The target is a bacterial DUF4242 domain-containing protein.

Target sequence: MPKFIIERELPGAGALPQQELKAISQKSCDVLREMGPEVQWLESYITGDKIYCVYIAPNEGLIREHAQKGEFPINSVSRVMNVIDPTTAE

Starting binder: SKALEELRELLEELKKERSGYLGIIKIQFEIIMDAYDEDNGDPELMSKYINSAEKMAEGLEKKDPELAKEYRKMLKVAKKLRDEAKQ

Predicted structure:
Amino acid sequence: MPKFIIERELPGAGALPQQELKAISQKSCDVLREMGPEVQWLESYITGDKIYCVYIAPNEGLIREHAQKGEFPINSVSRVMNVIDPTTAE
Amino acid sequence: SKALEELRELLEELKKERSGYLGIIKIQFEIIMDAYDEDNGDPELMSKYINSAEKMAEGLEKKDPELAKEYRKMLKVAKKLRDEAKQ
């Protein structure tokens, strides 16, 4: 099943208070519940002004539908073609 | 309160436009309104969330100046609401 990394520019993302992060997460989960089990949110990494979200979905269209319903920004959606770590060097 | 109703009206007007940032905007100002309570208001907590929204507005200035303008309009009202809050 395809995995995607979504880049979202969100000014001040790294300083968002915990209550705001909780509400954003709840909104994302509510949209996922509406859309059904085909789209799975794995995790998100929040930097200073960006959020990098990792999803599993059949296609990019569903990733964009989730963002449209949640009213979240998307700057890019990249399909993960491979994953490497130190064990790959062994 | 008049400021509270004004903030609700501004937020509703904003919700009528489609934008990739509306979900975040709605969350931020709803949290500010939740921190407001004329009987038990918490202006320190409201300031925390107002500051978060100010950072967002500053960062949006180049990307979406019309949205940044709406943010600042709502922030002005949110600060009035904070002034009404009692400890």

Every effect on binding described here comes from a score computed on a predicted structure, and nothing has been measured.

The first design is S19N+I24L+Y49F+G59Y. Binder Ile24 packs against target Leu10, Ile24 and Phe72, and binder Tyr49 against target Pro17, Gln19 and Glu20. Binder Ser19 and Gly59 only graze the target. The modelled interface deteriorates sharply, so the starting binder remains the incumbent. No reliable complex is predicted, which leaves the responsible edit unknown.

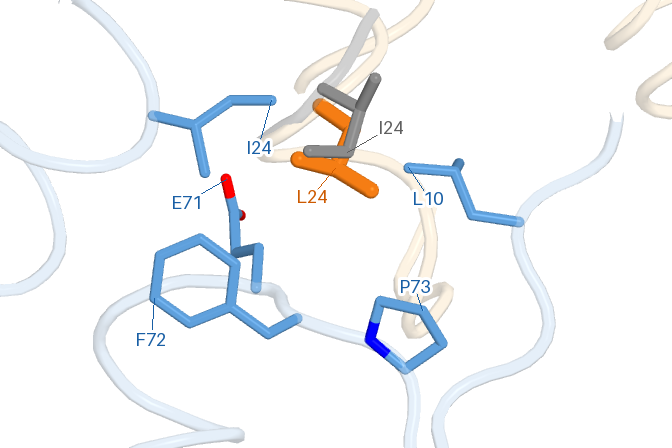
I24L near target Leu10, Ile24 and Phe72, with the old side chain gray, the new one orange and target residues blue. Each close-up shows one of several predicted models, with close polar atoms joined by dashes; the discussion ignores those that don't recur across predictions.

Next comes S19E+Y49L+S52L. Binder Ser19 brushes target Glu71, while binder Tyr49 and Ser52 both lie against target Pro17, with the serine also hydrogen-bonding to target Glu20. This design is far inferior by the score, and its placement is uncertain. Leucine cannot make that hydrogen bond, which may be part of the cost.

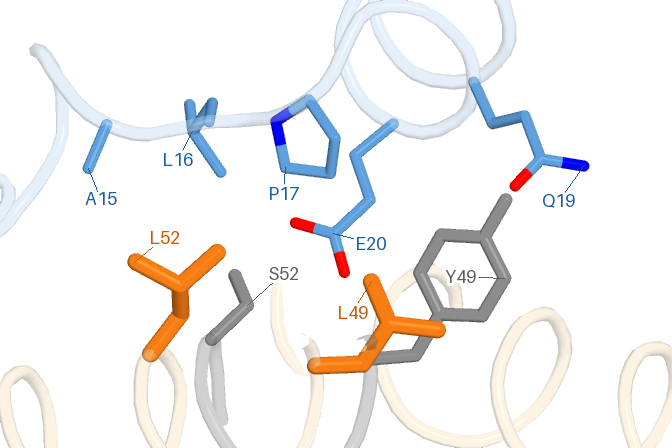
S52L and Y49L beside target Pro17, Gln19 and Glu20.

In R18K+K63L+M74L, the main contact at stake is binder Lys63's salt bridge with target Glu9. Binder Arg18 skims target Gln68 and Glu71, and binder Met74 has no lasting contact. The modelled interface improves, and this design becomes the incumbent. Binder Leu63 packs on target Glu9 and Pro11, while binder Leu60 eases off Pro11. Covering a proline ring may be worth more than an exposed ion pair. The other new residues make no persistent contact, though their share cannot be separated.

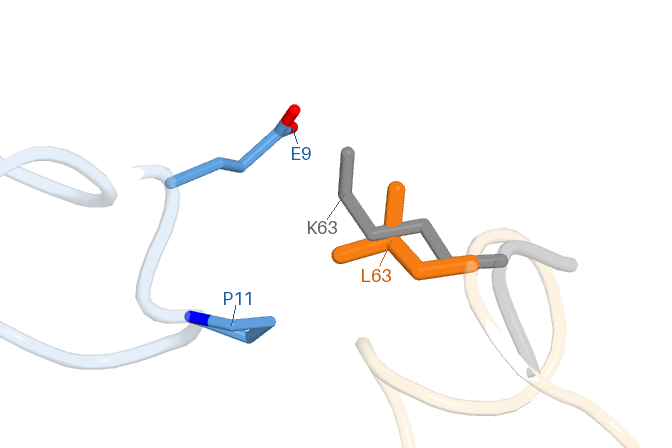
K63L with target Glu9 and Pro11.

I27A+M56L+L60F+L63M changes binder Ile27, which rests on target Ala23 and Ile24, and the binder's Met56, Leu60 and Leu63, all near target Pro11. By the score it falls far below the incumbent. Binder Ala27 no longer reaches target Ile24, and binder Leu56 trades target Leu10 and Pro11 for Gly12 and Leu16. Binder Phe60 and Met63 both touch Pro11, so thinner packing elsewhere is the likelier explanation.

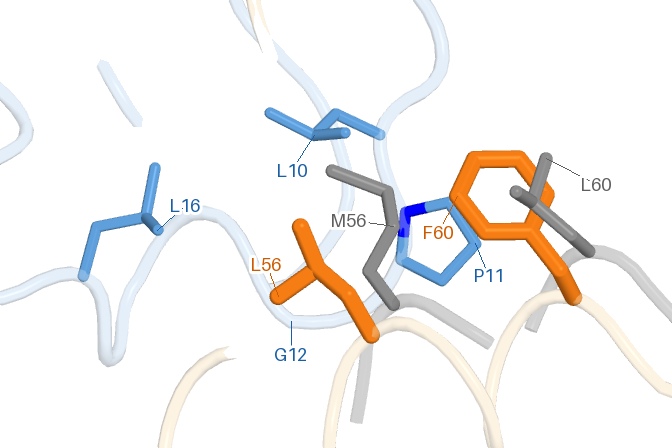
M56L and L60F among target Leu10, Pro11, Gly12 and Leu16.

G20D+K48R+L63T involves binder Gly20, backbone-bonded to target Phe72, binder Lys48, lying on target Pro17, and binder Leu63, over target Glu9 and Pro11. The result is inferior by the score. Binder Asp20 keeps the backbone bond and adds contact with target Pro73, but binder Arg48 and Thr63 both disengage. Threonine is probably too short to replace leucine here.

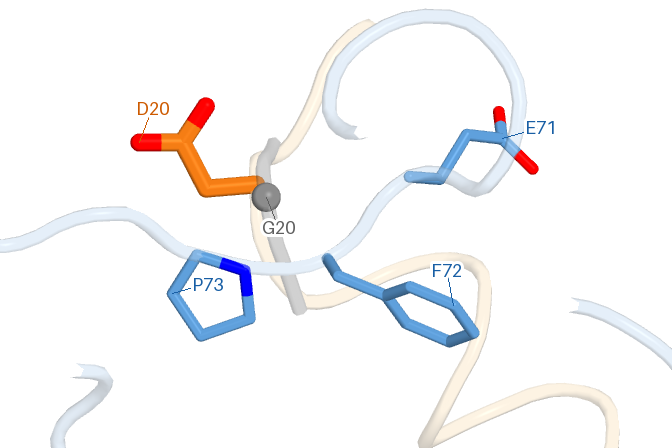
G20D next to target Glu71, Phe72 and Pro73.

Then there is Y21L+L22R+I27W+K48Y. Binder Tyr21 hydrogen-bonds to the backbone of target Glu9 and packs on target Leu10 and Pro73. The binder's Leu22, Ile27 and Lys48 touch the target at Glu71, the Ala23 and Ile24 pair, and Pro17, respectively. The modelled interface deteriorates badly, with no dependable docking. Losing the tyrosine's ring and hydroxyl is one plausible cause, and the tryptophan's bulk another.

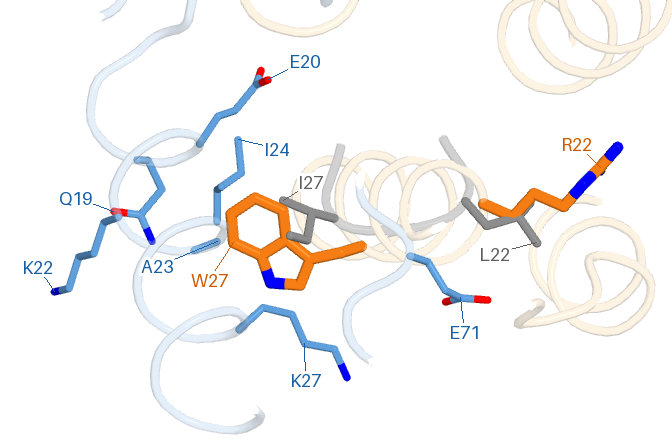
I27W and L22R, overlaid on the incumbent's pose, near target Ala23, Ile24 and Glu71.

K18R+K26E+I31L+L63K restores two starting residues, replacing binder Lys18, which has no regular partner, and Leu63, on target Glu9 and Pro11. It also alters binder Lys26, salt-bridged to target Glu71, and binder Ile31, on target Gln19 and Glu20. The design is much inferior by the score. Binder Glu26 pairs with target Lys27 but sits close to Glu71, where repulsion is likely. Binder Lys63 regains its salt bridge and gives up Pro11, while binder Leu31 keeps the isoleucine's partners.

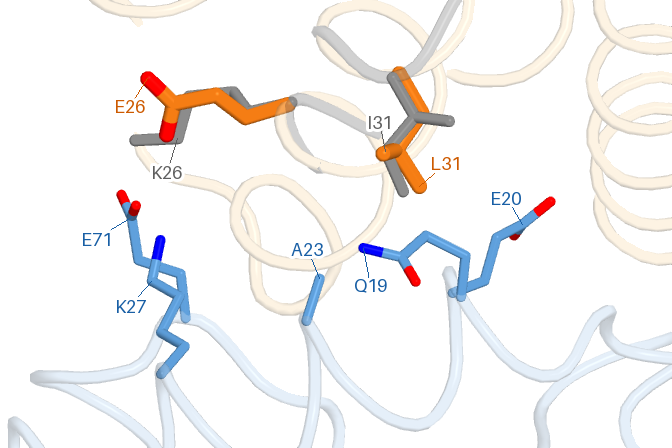
I31L and K26E with target Gln19, Glu20, Lys27 and Glu71.

Of the binder residues changed by K26S+G41R+K86R, only Lys26 engages the target, through Glu71. The score is essentially unchanged, and the incumbent stays. None of the new side chains holds a contact, though binder Ile27 now touches target Lys27. The salt bridge therefore looks dispensable, perhaps because water competes for such pairs.

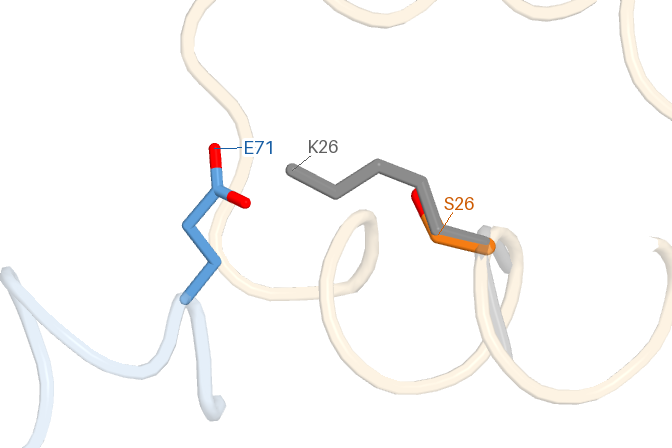
K26S opposite target Glu71.

S19E+Y21F+K26R+I31S removes the hydroxyl linking binder Tyr21 to target Glu9's backbone. It also replaces binder Ser19 and Lys26, both by target Glu71, and binder Ile31, on target Gln19 and Glu20. A large deterioration of the modelled interface follows. Binder Phe21 keeps its packing without the hydrogen bond, and binder Arg26 keeps the salt bridge. Binder Ser31 hydrogen-bonds to Glu20, but the binder's Gln28 and Ser52 stop doing so. These lost polar anchors probably outweigh the new contacts.

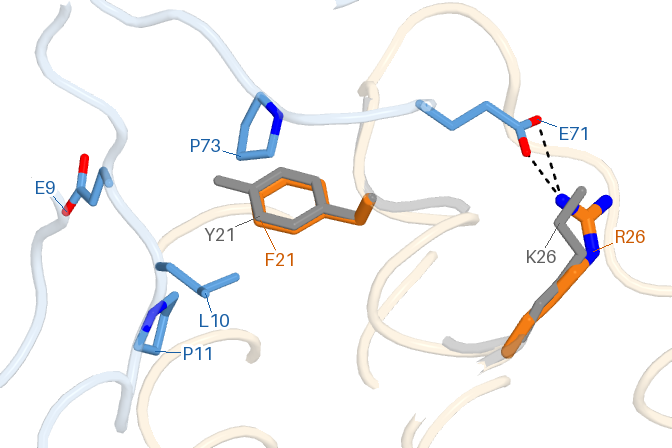
Y21F and K26R around target Glu9, Leu10, Glu71 and Pro73.

With G23Y+I27W+Y49H, the residues in play are binder Gly23, backbone-bonded to target Glu71, binder Ile27, on target Ala23 and Ile24, and binder Tyr49, spanning target Pro17, Gln19 and Glu20. This one scores as inferior to the incumbent. Binder Tyr23 packs on target Ala23, Ile24 and Lys27, but the backbone bond disappears and binder Ile24 leaves target Leu10 and Phe72. Binder Trp27 retains only Ala23, and binder His49 hydrogen-bonds to Glu20 while losing Gln19. The larger rings may prevent a close backbone approach.

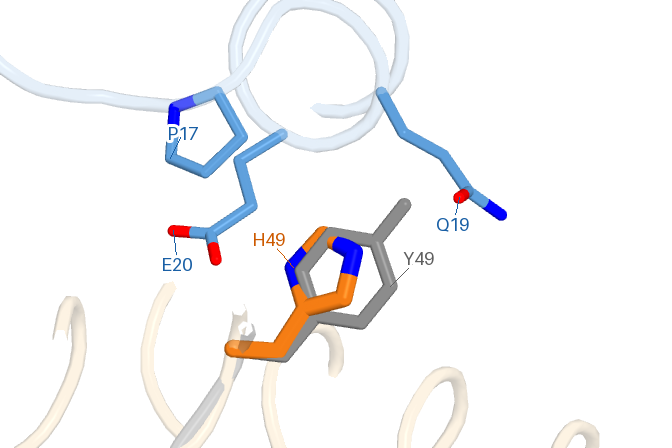
Y49H against target Pro17, Gln19 and Glu20.

K26R+M56E+L60F+L63A alters the binder lysine paired with target Glu71, along with binder Met56, Leu60 and Leu63 around target Pro11. The modelled interface deteriorates severely, and no trustworthy binding mode emerges. Putting a carboxylate beside target Leu10 while shortening binder residue 63 plausibly spoils this nonpolar patch.

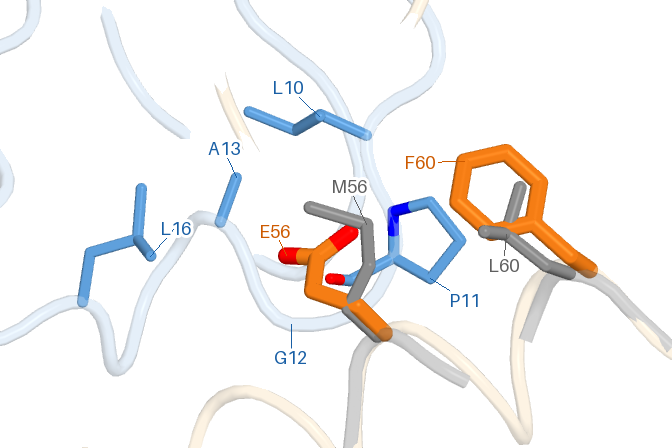
M56E and L60F, superposed on the incumbent's pose, near target Leu10, Pro11 and Leu16.

G20S+L22K+D83E changes binder Gly20, bonded to target Phe72's backbone, binder Leu22, against target Glu71, and binder Asp83, away from the interface. It comes out about level by the score and is not carried forward. Binder Ser20 keeps the backbone bond and touches target Pro73, and binder Lys22 adds a salt bridge to Glu71. Meanwhile, target Pro11 exchanges binder Met56 and Leu63 for Leu60. Either the changes offset each other or charge pairing at Glu71 is worth little.

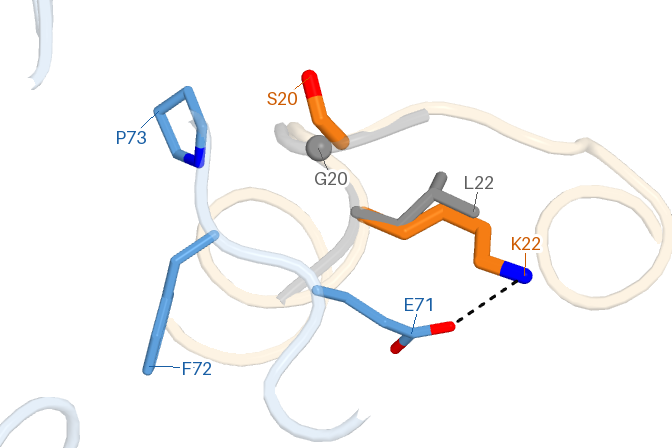
G20S and L22K alongside target Glu71, Phe72 and Pro73.

In I31L+D42N+K48E+M56V, binder Ile31 starts on target Gln19 and Glu20, binder Lys48 on target Pro17, and binder Met56 on target Leu10 and Pro11. Binder Asp42 has no stable contact. The design is superior by the score and takes over as incumbent. Binder Leu31 and Glu48 keep the same partners, binder Val56 only grazes its own, and binder Ile24 loses target Leu10 and Phe72. The contacts do not explain the gain, and since I31L also appeared in a much poorer design, it cannot simply take the credit.

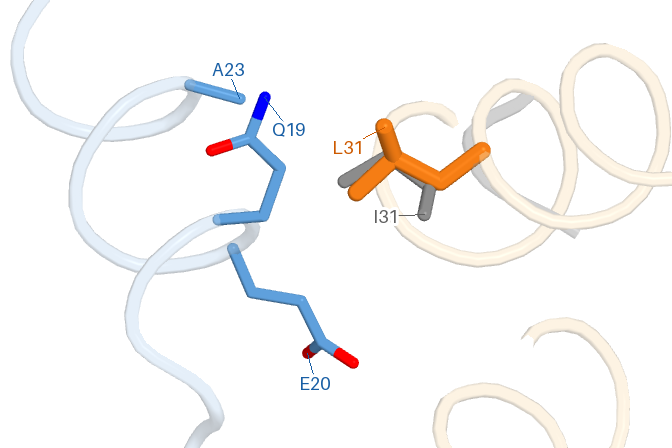
I31L facing target Gln19, Glu20 and Ala23.

Y21Q+Q28N+L31V+Y49R replaces binder Tyr21, at target Glu9, Leu10 and Pro73, together with binder Gln28, Leu31 and Tyr49, all touching target Glu20. It is far inferior by the score, and the model cannot place it with confidence. Removing both aromatic rings and shortening the other side chains likely weakens both ends of the interface.

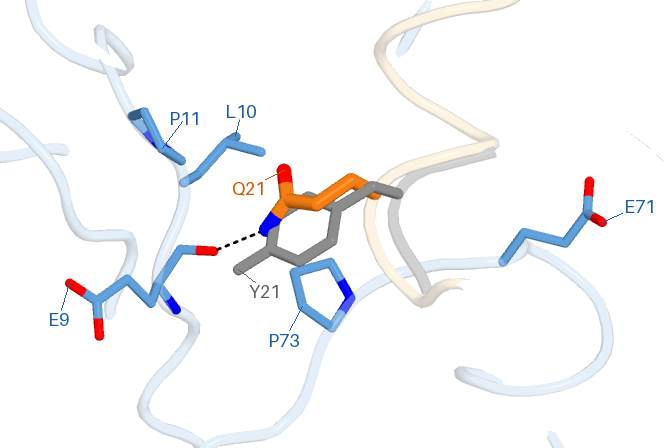
Y21Q near target Glu9, Leu10 and Pro73.

L31F+G59A+L60M+L63E acts on binder Leu31, against target Gln19 and Glu20, binder Gly59 and Leu60, both skimming target Pro11, and binder Leu63, on target Glu9 and Pro11. Here the modelled interface deteriorates greatly. Binder Phe31 adds target Ala23 and binder Ala59 packs on Pro11, but binder Glu63 brings negative charge up to Glu9. Binder Ser52 also loses its bond to Glu20, and binder Glu48 leaves target Pro17. Repulsion and a disturbed Glu20 site are both reasonable suspects.

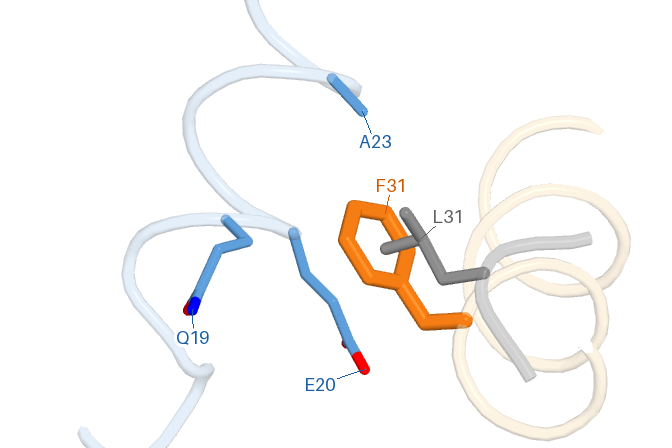
L31F by target Gln19, Glu20 and Ala23.

G23R+K26R+I27H+L31E changes binder Gly23 and Lys26, which hold target Glu71 by backbone bond and salt bridge, and binder Ile27 and Leu31, which pack along the target helix from Gln19 to Ile24. The score marks it as far inferior, with no credible complex predicted. Arginine may crowd the glycine's position, and binder Glu31 would face the like-charged target Glu20.

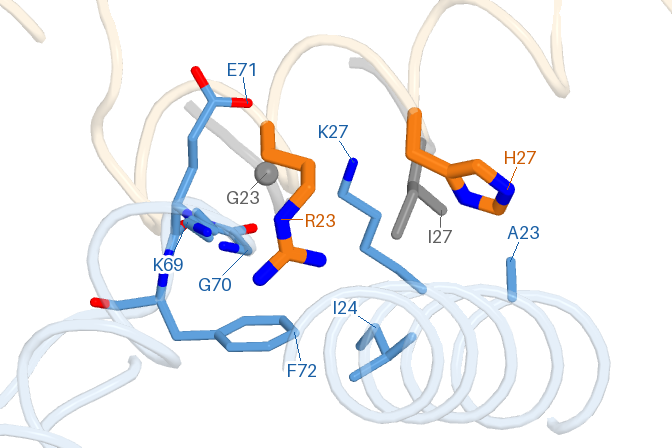
G23R and I27H, placed on the incumbent's pose, near target Ala23, Ile24 and Glu71.

The best design overall thus carries R18K+K63L+M74L and I31L+D42N+K48E+M56V. It is far superior to the start by the score, and its interface is predicted with confidence.

Final binder: SKALEELRELLEELKKEKSGYLGIIKIQFELIMDAYDEDNGNPELMSEYINSAEKVAEGLEKLDPELAKEYRKLLKVAKKLRDEAKQ

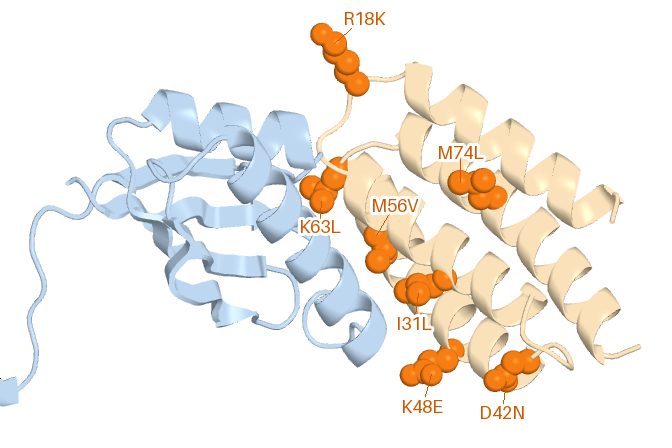
The final complex, with the target pale blue, the binder pale orange and side chains that differ from the start as orange spheres.

Because the edits came in groups, what this target wants has to be inferred. The predictions favor keeping the backbone bonds from binder positions 20 and 23 to target Phe72 and Glu71, with glycine at 23, although 20 tolerates serine. They favor binder Tyr21, whose ring covers target Leu10 and Pro73 while its hydroxyl reaches Glu9's backbone.

Along the target helix, the preferred binder residues are medium-sized and aliphatic: Ile24, Ile27 and leucine or isoleucine at 31. Target Glu20 appears to want hydrogen bonds from binder Gln28 and Ser52, with binder Tyr49 packed across it and Pro17. Leucine is favored at binder position 63, over target Glu9 and Pro11.

Salt bridges to target Glu9 and Glu71 seem optional. The predictions argue against acidic binder residues at 26, 31 or 63, which face target glutamates, against bulky ones at 23 or 27, and against giving up either interface tyrosine.